# Designing a minibinder against a Eubacteriales acetyltransferase

The target is an acetyltransferase from Eubacteriales, possibly a single domain of it.

Target sequence: MILKLDECYHNQIIEYLRREEDFNLFAIGDIERYGYDNQFFNIWGDLNTVGEINGLLIQYFDLLTLYSYDNRDMTCFINHISSLPFSNINGKIETLKYIEPYINYDRKRIVNFCILKNRSYLKEYELDSDVKKIRFGKIGKILSLYENINEFQKPTIQSIRENLRTGRGYYIEKDKKIVSMAKSTAESTTHAMIVGVGTHPMYRNKGYATKCIVKLCNNLINEKKKPCLFYDNEDAGKIYKKLGFKEVGQWVIYYV

Starting binder: GRLTNEEVAEEALEILRRARGIFPPEQYEKLERVLRLAKENMSKAIEALKAMEEELESQGGESMSPRVRAVLRYLMRMFRRAEEAQ

Here is the predicted structure of the unmutated complex.
């Protein structure tokens, strides 16, 4: 039975989501931030006859997230999803595959979600002090690096500035240019999302990105934060796995 | 009945304040100004929201996350519904 859930279900919802707390870090944060009494953040549950949650549909404005701990078929939500406006729907690929035939989307993106739980493999890569912390005075050089990396979409100065206020970043400078970097965002007390990992094309294959990631990850782990990231290319995946990142699963995003 | 432009704009501004943390400050300030425009002219506010979305999409990258996109689309639909009710 599909029900809109309110604060009476709070403990049950949180316990359900915490079974995969790493994967559900955004959902848990949104519940804490917005609560249950508003028009733009809503949660519906599929409950069995004894009142246990089989799955959740979470609405964050026009973003829908469908979650099932055991990845069961959640097509029971299809009629409800169809009644809601949304610009994106996402979740674990194992859950979303059941509803994909019913979604009329124009773009699909699959990303791998992975987490670094300890630093055991990082010791092999922490070899020198060329890696520096990004300060506000370096935004111009950071923007220049983005312009030289085809895989990156061009950020605004303000988006870089906000990243530095809500996260941190590390870089390597060569020939008076920033040639490689790694940054974090969405930092909580327990997790941080790694973003903006890249190296200038003329400076690739020298281990610079790896050095930046290692410095960033050590810094985060010292503060008891698990570094996590999404990646969608095989070469990036190889690097992260060598650093000790473990794949949690695949996330799919449908754009409508 | 139906809400006035002032009431719709103030509701949208309160919603935006609750979602402040996902926006770079420049985007937040620009969006706030656009929402206030609805008090005077709902059609112009809708066109400004469309222009803001187009500008952010042309810049690409980290400036237009799925969460930012979701908020912009929600507010635009809210304003379009209000305009249709008039």
């Amino acid at each position: 039975m599909i029900l809109k859930l309110d604060e009476c279900y709070h403990n049950q919802i949180i316990e359900y989501l915490r079974r995969e707390e790493d994967f559900n870090l955004f959902a848990i944060g949104d519940i804490e931030r917005y609560g249950y009494d508003n028009q733009f953040f809503n949660i519906w549950g599929d409950l069995n006859t004894v009142g246990e949650i089989n799955g959740l549909l979470i609405q964050y404005f026009d973003l829908l997230t469908l979650y099932s701990y055991d990845n069961r078929d959640m097509t029971c939500f299809i009629n409800h999803i169809s009644s809601l406006p949304f610009s994106n729907i996402n979740g674990k690929i194992e859950t979303l595959k059941y509803i994909e035939p019913y979604i009329n989307y124009d773009r699909k993106r699959i990303v791998n979600f992975c987490i670094l739980k300890n630093r055991s493999y990082l010791k092999e890569y922490e070899l020198d002090s060329d890696v520096k912390k990004i300060r506000f005075g370096k935004i111009g050089k950071i923007l220049s690096l983005y312009e030289n990396i085809n895989e990156f979409q061009k950020p605004t100065i303000q988006s870089i500035r906000e990243n530095l206020r809500t996260g941190r970043g590390y870089y390597i400078e060569k020939d008076k240019k920033i040639v490689s970097m790694a940054k974090s965002t969405a930092e909580s007390t327990t997790h941080a999302m790694i973003v903006g990992v890249g190296t200038h094309p003329m400076y690739r294959n020298k281990g610079y990105a790896t050095k930046c990631i290692v410095k960033l990850c050590n810094n985060l782990i010292n503060e008891k934060k698990k570094p996590c990231l999404f990646y969608d290319n095989e070469d990036a995946g190889k690097i992260y796995k060598k650093l000790g990142f473990k794949e949690v699963g695949q996330w799919v995003i449908y754009y409508v | 009945g139906r809400l006035t432009n002032e009431e719709v704009a103030e509701e949208a501004l309160e919603i935006l304040r609750r979602a402040r943390g996902i926006f770079p400050p420049e985007q937040y300030e620009k969006l706030e100004r656009v929402l206030r425009l609805a008090k005077e002219n709902m059609s112009k506010a809708i066109e400004a929201l469309k222009a803001m979305e187009e500008e952010l999409e042309s810049q690409g990258g980290e400036s237009m996350s799925p969460r930012v996109r979701a908020v912009l689309r929600y507010l635009m639909r809210m304003f379009r519904r209000a305009e249709e009710a008039q």

All structures and binding outcomes here come from computation rather than measurement.

## 1. Candidate G21E

My read on G21E is a predicted gain in affinity. Binder G21, in helix 1, only grazes target R33. Glutamate lies against that arginine, forms a salt bridge with it and hydrogen-bonds to target Y34. The gain plausibly comes from placing a negative side chain within reach of a positive one. This candidate becomes the current lead.

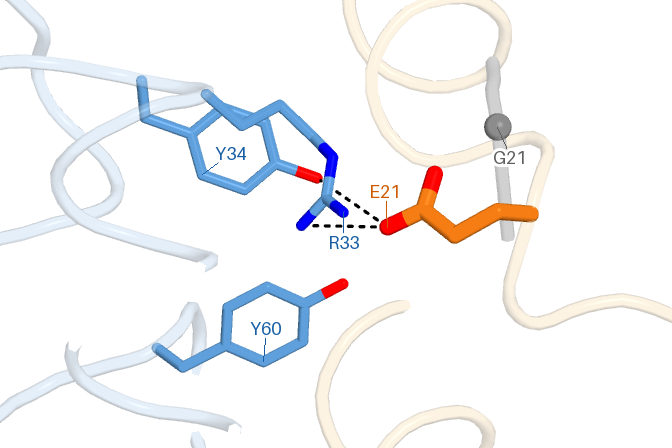
G21E beside target R33, Y34 and Y60, with the old side chain in gray, the new in orange and the target's residues in blue. These views use one predicted model apiece and draw its polar contacts as dashes; the text follows the consensus of the predictions, so the two can differ.

## 2. Candidate R18I + R67L + R69S

Predicted affinity for R18I + R67L + R69S drops sharply, and the current lead stands. In the lead, binder R18 contacts target Y34 and F40. On helix 4, binder R67 makes a salt bridge with target D30, while binder R69 hydrogen-bonds to target S87, N88 and V256. The candidate has no reliable docking arrangement. Losing three long, charged hydrogen-bond donors is a plausible cause, but their shares cannot be separated.

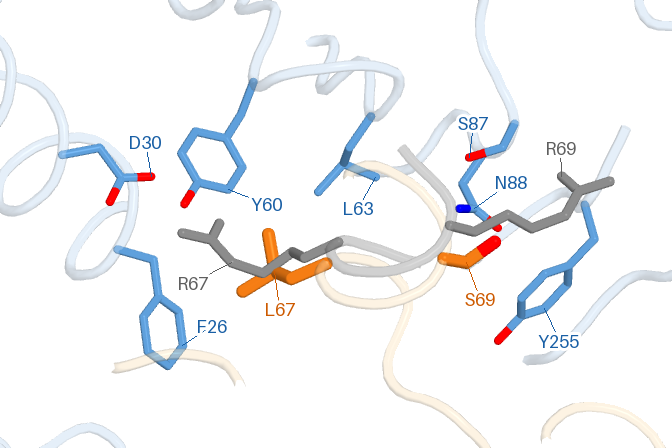
R67L and R69S near target D30, Y60, S87 and N88.

## 3. Candidate A70V

The predicted verdict on A70V is a badly impaired binder, so it is set aside. Binder A70 rests against target D62 and L63, and with valine there the complex cannot be modelled with confidence. Since this replacement stands alone, it suggests a space that fits a methyl group but not a branched side chain.

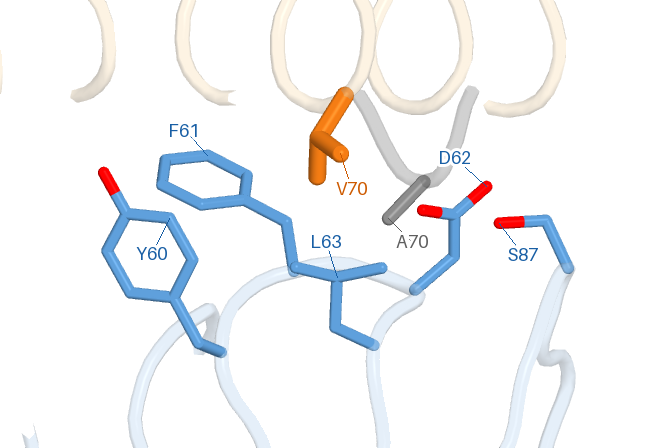
A70V beside target F61, D62 and L63.

## 4. Candidate R67L + Y74F

The expected effect of R67L + Y74F is much weaker binding, and neither replacement is kept. Binder R67 lies against target F26 and Y60 while pairing with D30, and binder Y74 sits against target F40 and F61. No dependable binding position emerges for the candidate. Phenylalanine keeps the ring whereas leucine abandons the charge, which makes R67L the stronger suspect, though the lost hydroxyl may also matter.

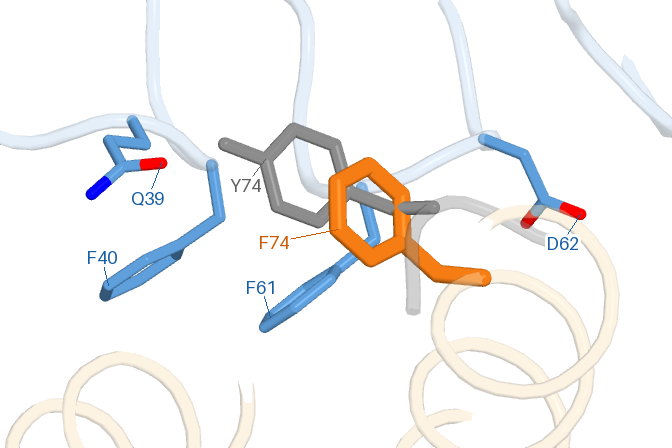
Y74F beside target F40 and F61.

## 5. Candidate P66E + R69M

I read P66E + R69M as a predicted loss in affinity, leaving the current lead in place. Binder P66 touches target N88 and I253, whereas glutamate contacts and hydrogen-bonds to target Y255. Methionine at binder position 69 finds no stable partner, giving up the arginine's hydrogen bonds to target N88 and the backbone of S87 and V256. The binder also shifts. One new hydrogen bond apparently cannot make up for that network.

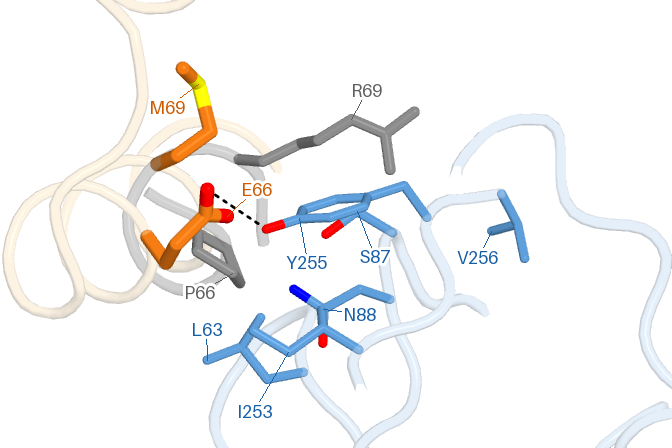
P66E and R69M near target S87, N88, Y255 and V256.

## 6. Candidate E26K + R67V

Predicted affinity for E26K + R67V falls steeply, and the candidate is dropped. Lysine reverses the charge of binder E26, which touches target T156 from helix 2. Valine at binder position 67 is short and cannot form the salt bridge to target D30. The binder's placement becomes uncertain, and either replacement could be responsible.

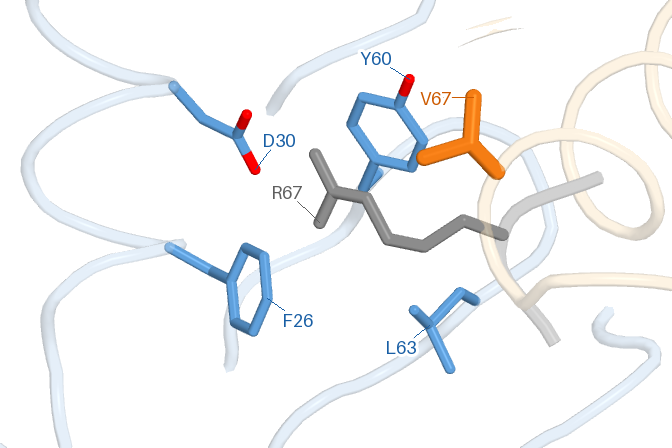
R67V overlaid on the earlier pose, near target F26, D30 and Y60.

## 7. Candidate R20Q + E21G + P25A

For R20Q + E21G + P25A, the computed verdict is a severely impaired binder, and the current lead is unchanged. Binder R20 has no lasting contact in the lead, E21 pairs with target R33, and P25 nestles against target S159 and E162. The candidate does not dock convincingly. The starting binder docks with G21, so that reversal alone is unlikely to explain the result.

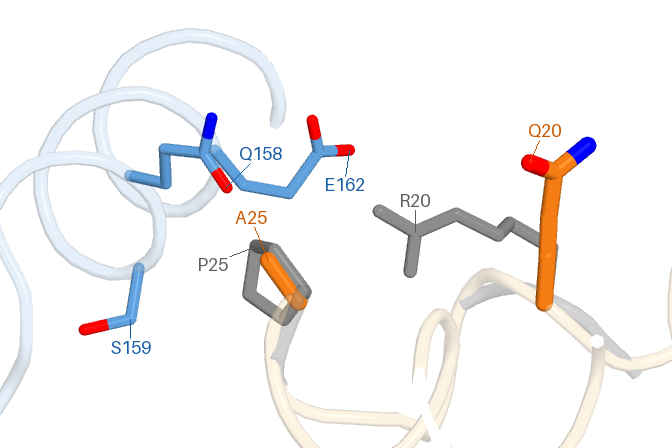
P25A and R20Q overlaid on the earlier pose, near target Q158, S159 and E162.

## 8. Candidate A70T

With A70T, binding is expected to become far weaker, so alanine stays. Threonine branches much as valine does, but offers a hydroxyl to the site beside target D62 and L63. Again no trustworthy complex results. Polar and nonpolar replacements fare alike, pointing to size or shape as the constraint.

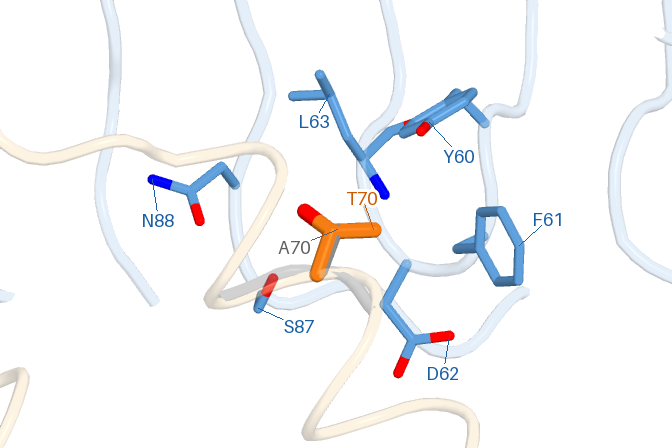
A70T overlaid on the earlier pose, beside target D62 and L63.

## 9. Candidate P66D + A70R

My read on P66D + A70R is a large predicted loss in affinity, and the current lead holds. Aspartate puts a charge where binder P66 meets target N88 and I253. Arginine at binder position 70 could in principle pair with target D62, but no secure pose is found. Crowding would fit the earlier results at position 70, although the aspartate may contribute.

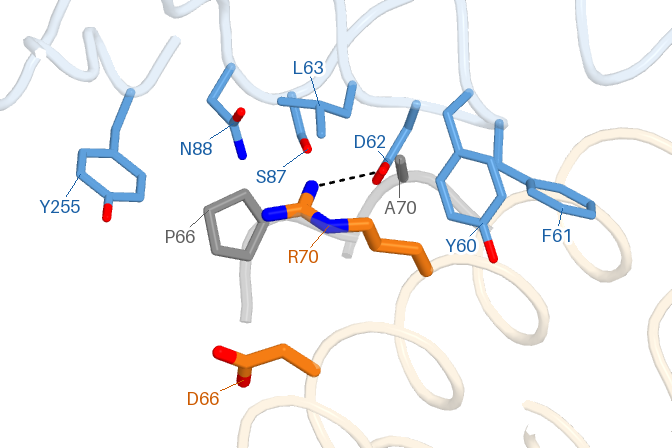
A70R and P66D near target D62, L63 and N88.

## 10. Candidate E11R + E57D

Predicted affinity for E11R + E57D rises sharply. Binder E11 only brushes target Q39, and arginine there makes no persistent contact. On helix 3, binder D57 keeps the salt bridge that E57 makes with target R107. Elsewhere, binder S63 and M64 gain contacts with target F230 and F26, respectively, while binder R69 loses its hydrogen bond to target N88. The replaced residues' own contacts do not explain the gain. Both replacements carry forward in the current lead.

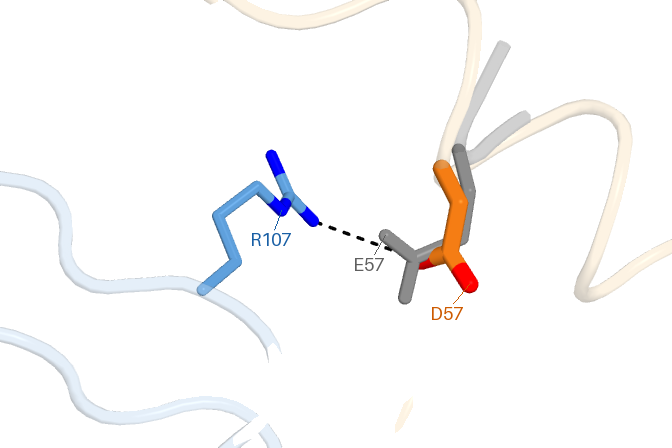
E57D beside target R107, with the old binder laid onto the new pose.

## 11. Candidate A19W + I22F + R67I

The predicted verdict on A19W + I22F + R67I is a greatly impaired binder, and it is discarded. Binder A19 touches target F61, and binder I22 touches target Y60. Their aromatic replacements both contact target F40 and F61, with tryptophan also reaching P85. Binder I67 meets target D62, and the salt bridge to D30 is gone. The binder sits differently altogether, suggesting that added hydrophobic bulk is no substitute for the original fit.

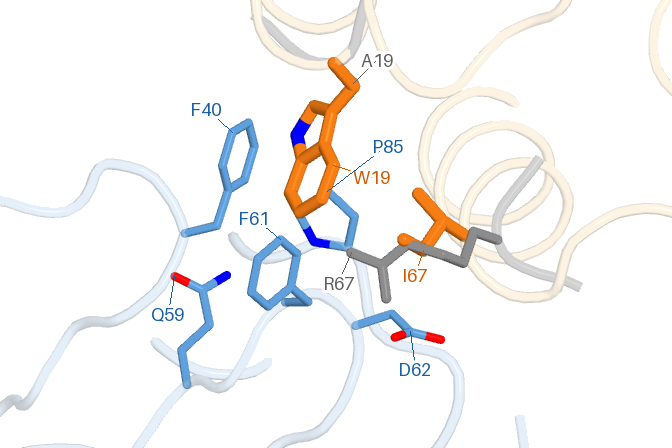
A19W and R67I near target F40, F61, D62 and P85, with the old binder laid onto the new pose.

## 12. Candidate E21N + P66M

The modelled effect of E21N + P66M is much weaker binding, so the current lead remains. Binder N21 still touches target R33 but, being neutral, loses the salt bridge. Binder M66 keeps proline's contact with target I253 and adds L63, N90 and W251, but loses the backbone hydrogen bond to target N88. Nearby, binder M64 parts from target F26 and binder R69 from target V256. The lost charge pair and a disturbed helix 4 may both contribute.

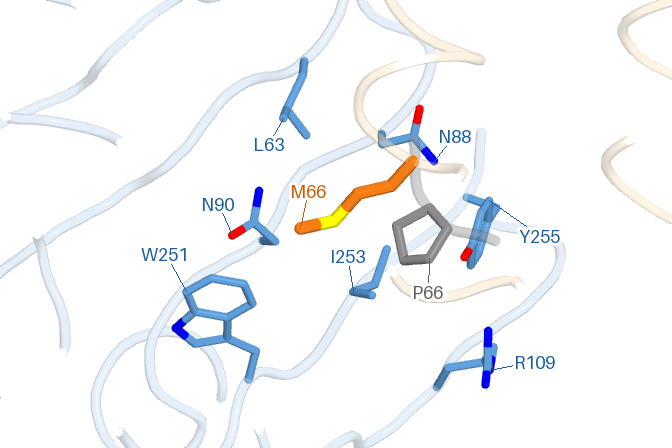
P66M among target L63, N90, W251 and I253.

## 13. Candidate I15Y + A70R + R77K

I read I15Y + A70R + R77K as a steep predicted loss in affinity, and none of it is retained. Tyrosine enlarges binder I15, which lies against target F61. Lysine keeps the charge of binder R77, a salt-bridge partner of target D62, but changes its geometry. No credible placement is found. Enlarging binder A70 is again suspect, so this says little about the other two replacements.

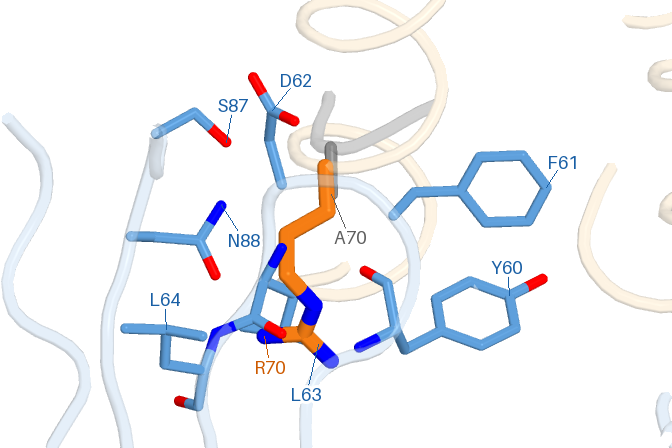
A70R overlaid on the earlier pose, near target F61, D62 and L63.

## 14. Candidate I22V + S63P + P66V

Predicted affinity for I22V + S63P + P66V goes up. Binder V22 preserves the contact with target Y60. Where binder S63 touches target F230, proline also reaches R109 and V111, and proline generally suits the start of a helix. Binder V66 gives up the backbone hydrogen bond to target N88 but fits against N88, I253 and Y255. Binder R69 regains its hydrogen bond to target N88, and binder E62 engages target V195 and G196. Snugger nonpolar packing may explain the gain, though no single replacement can be credited. All three join the current lead.

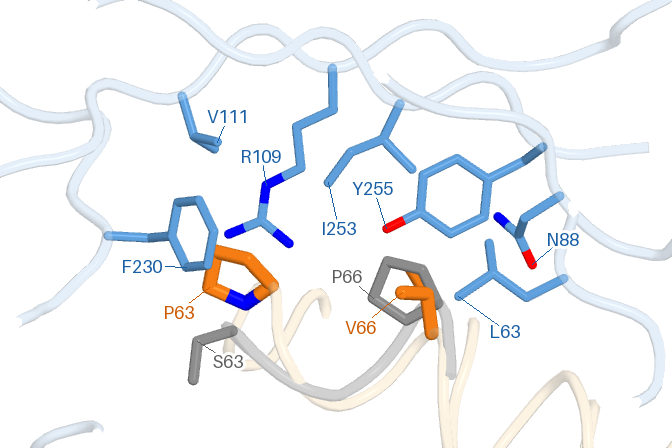
P66V and S63P near target N88, V111, F230, I253 and Y255.

## What this target wants from a binder

The best design overall is candidate 14, which carries E11R + G21E + I22V + E57D + S63P + P66V. It is predicted to bind far better than the starting binder, with a confidently modelled interface.

Final binder: GRLTNEEVAERALEILRRAREVFPPEQYEKLERVLRLAKENMSKAIEALKAMEEELDSQGGEPMSVRVRAVLRYLMRMFRRAEEAQ

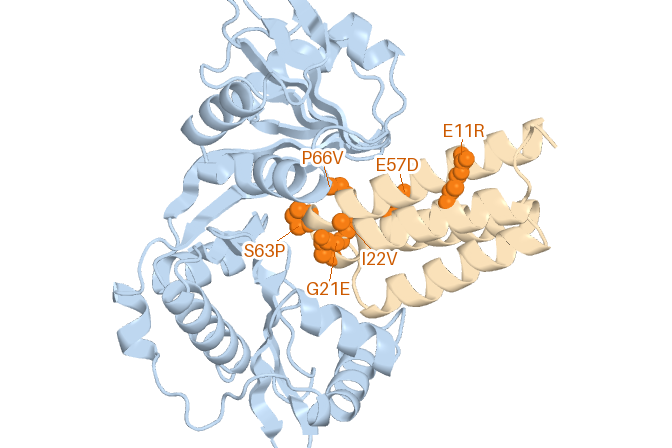
The final complex, with the target in pale blue, the binder in pale orange and side chains that differ from the start as orange spheres.

The predictions favor an interface carried mainly by binder helices 1 and 4. The clearest lessons come from single replacements: glutamate at binder position 21 to pair with target R33, and a small alanine at 70 against target D62 and L63.

Evidence from combined replacements favors arginine at binder position 67, to pair with target D30, and at 69, to hydrogen-bond with target N88 and the nearby backbone. It also favors compact nonpolar residues at binder positions 63 and 66, facing target F230 and I253. Binder I15, A19, V22, V71 and Y74 cover the target's aromatic patch of F40, Y60 and F61, and binder R77 pairs with target D62, though none is tested alone.

Above all, the predictions argue against enlarging binder position 70. More tentatively, they disfavor removing the charges at 21, 67 and 69, placing an acid at 66, or adding bulky aromatics to helix 1.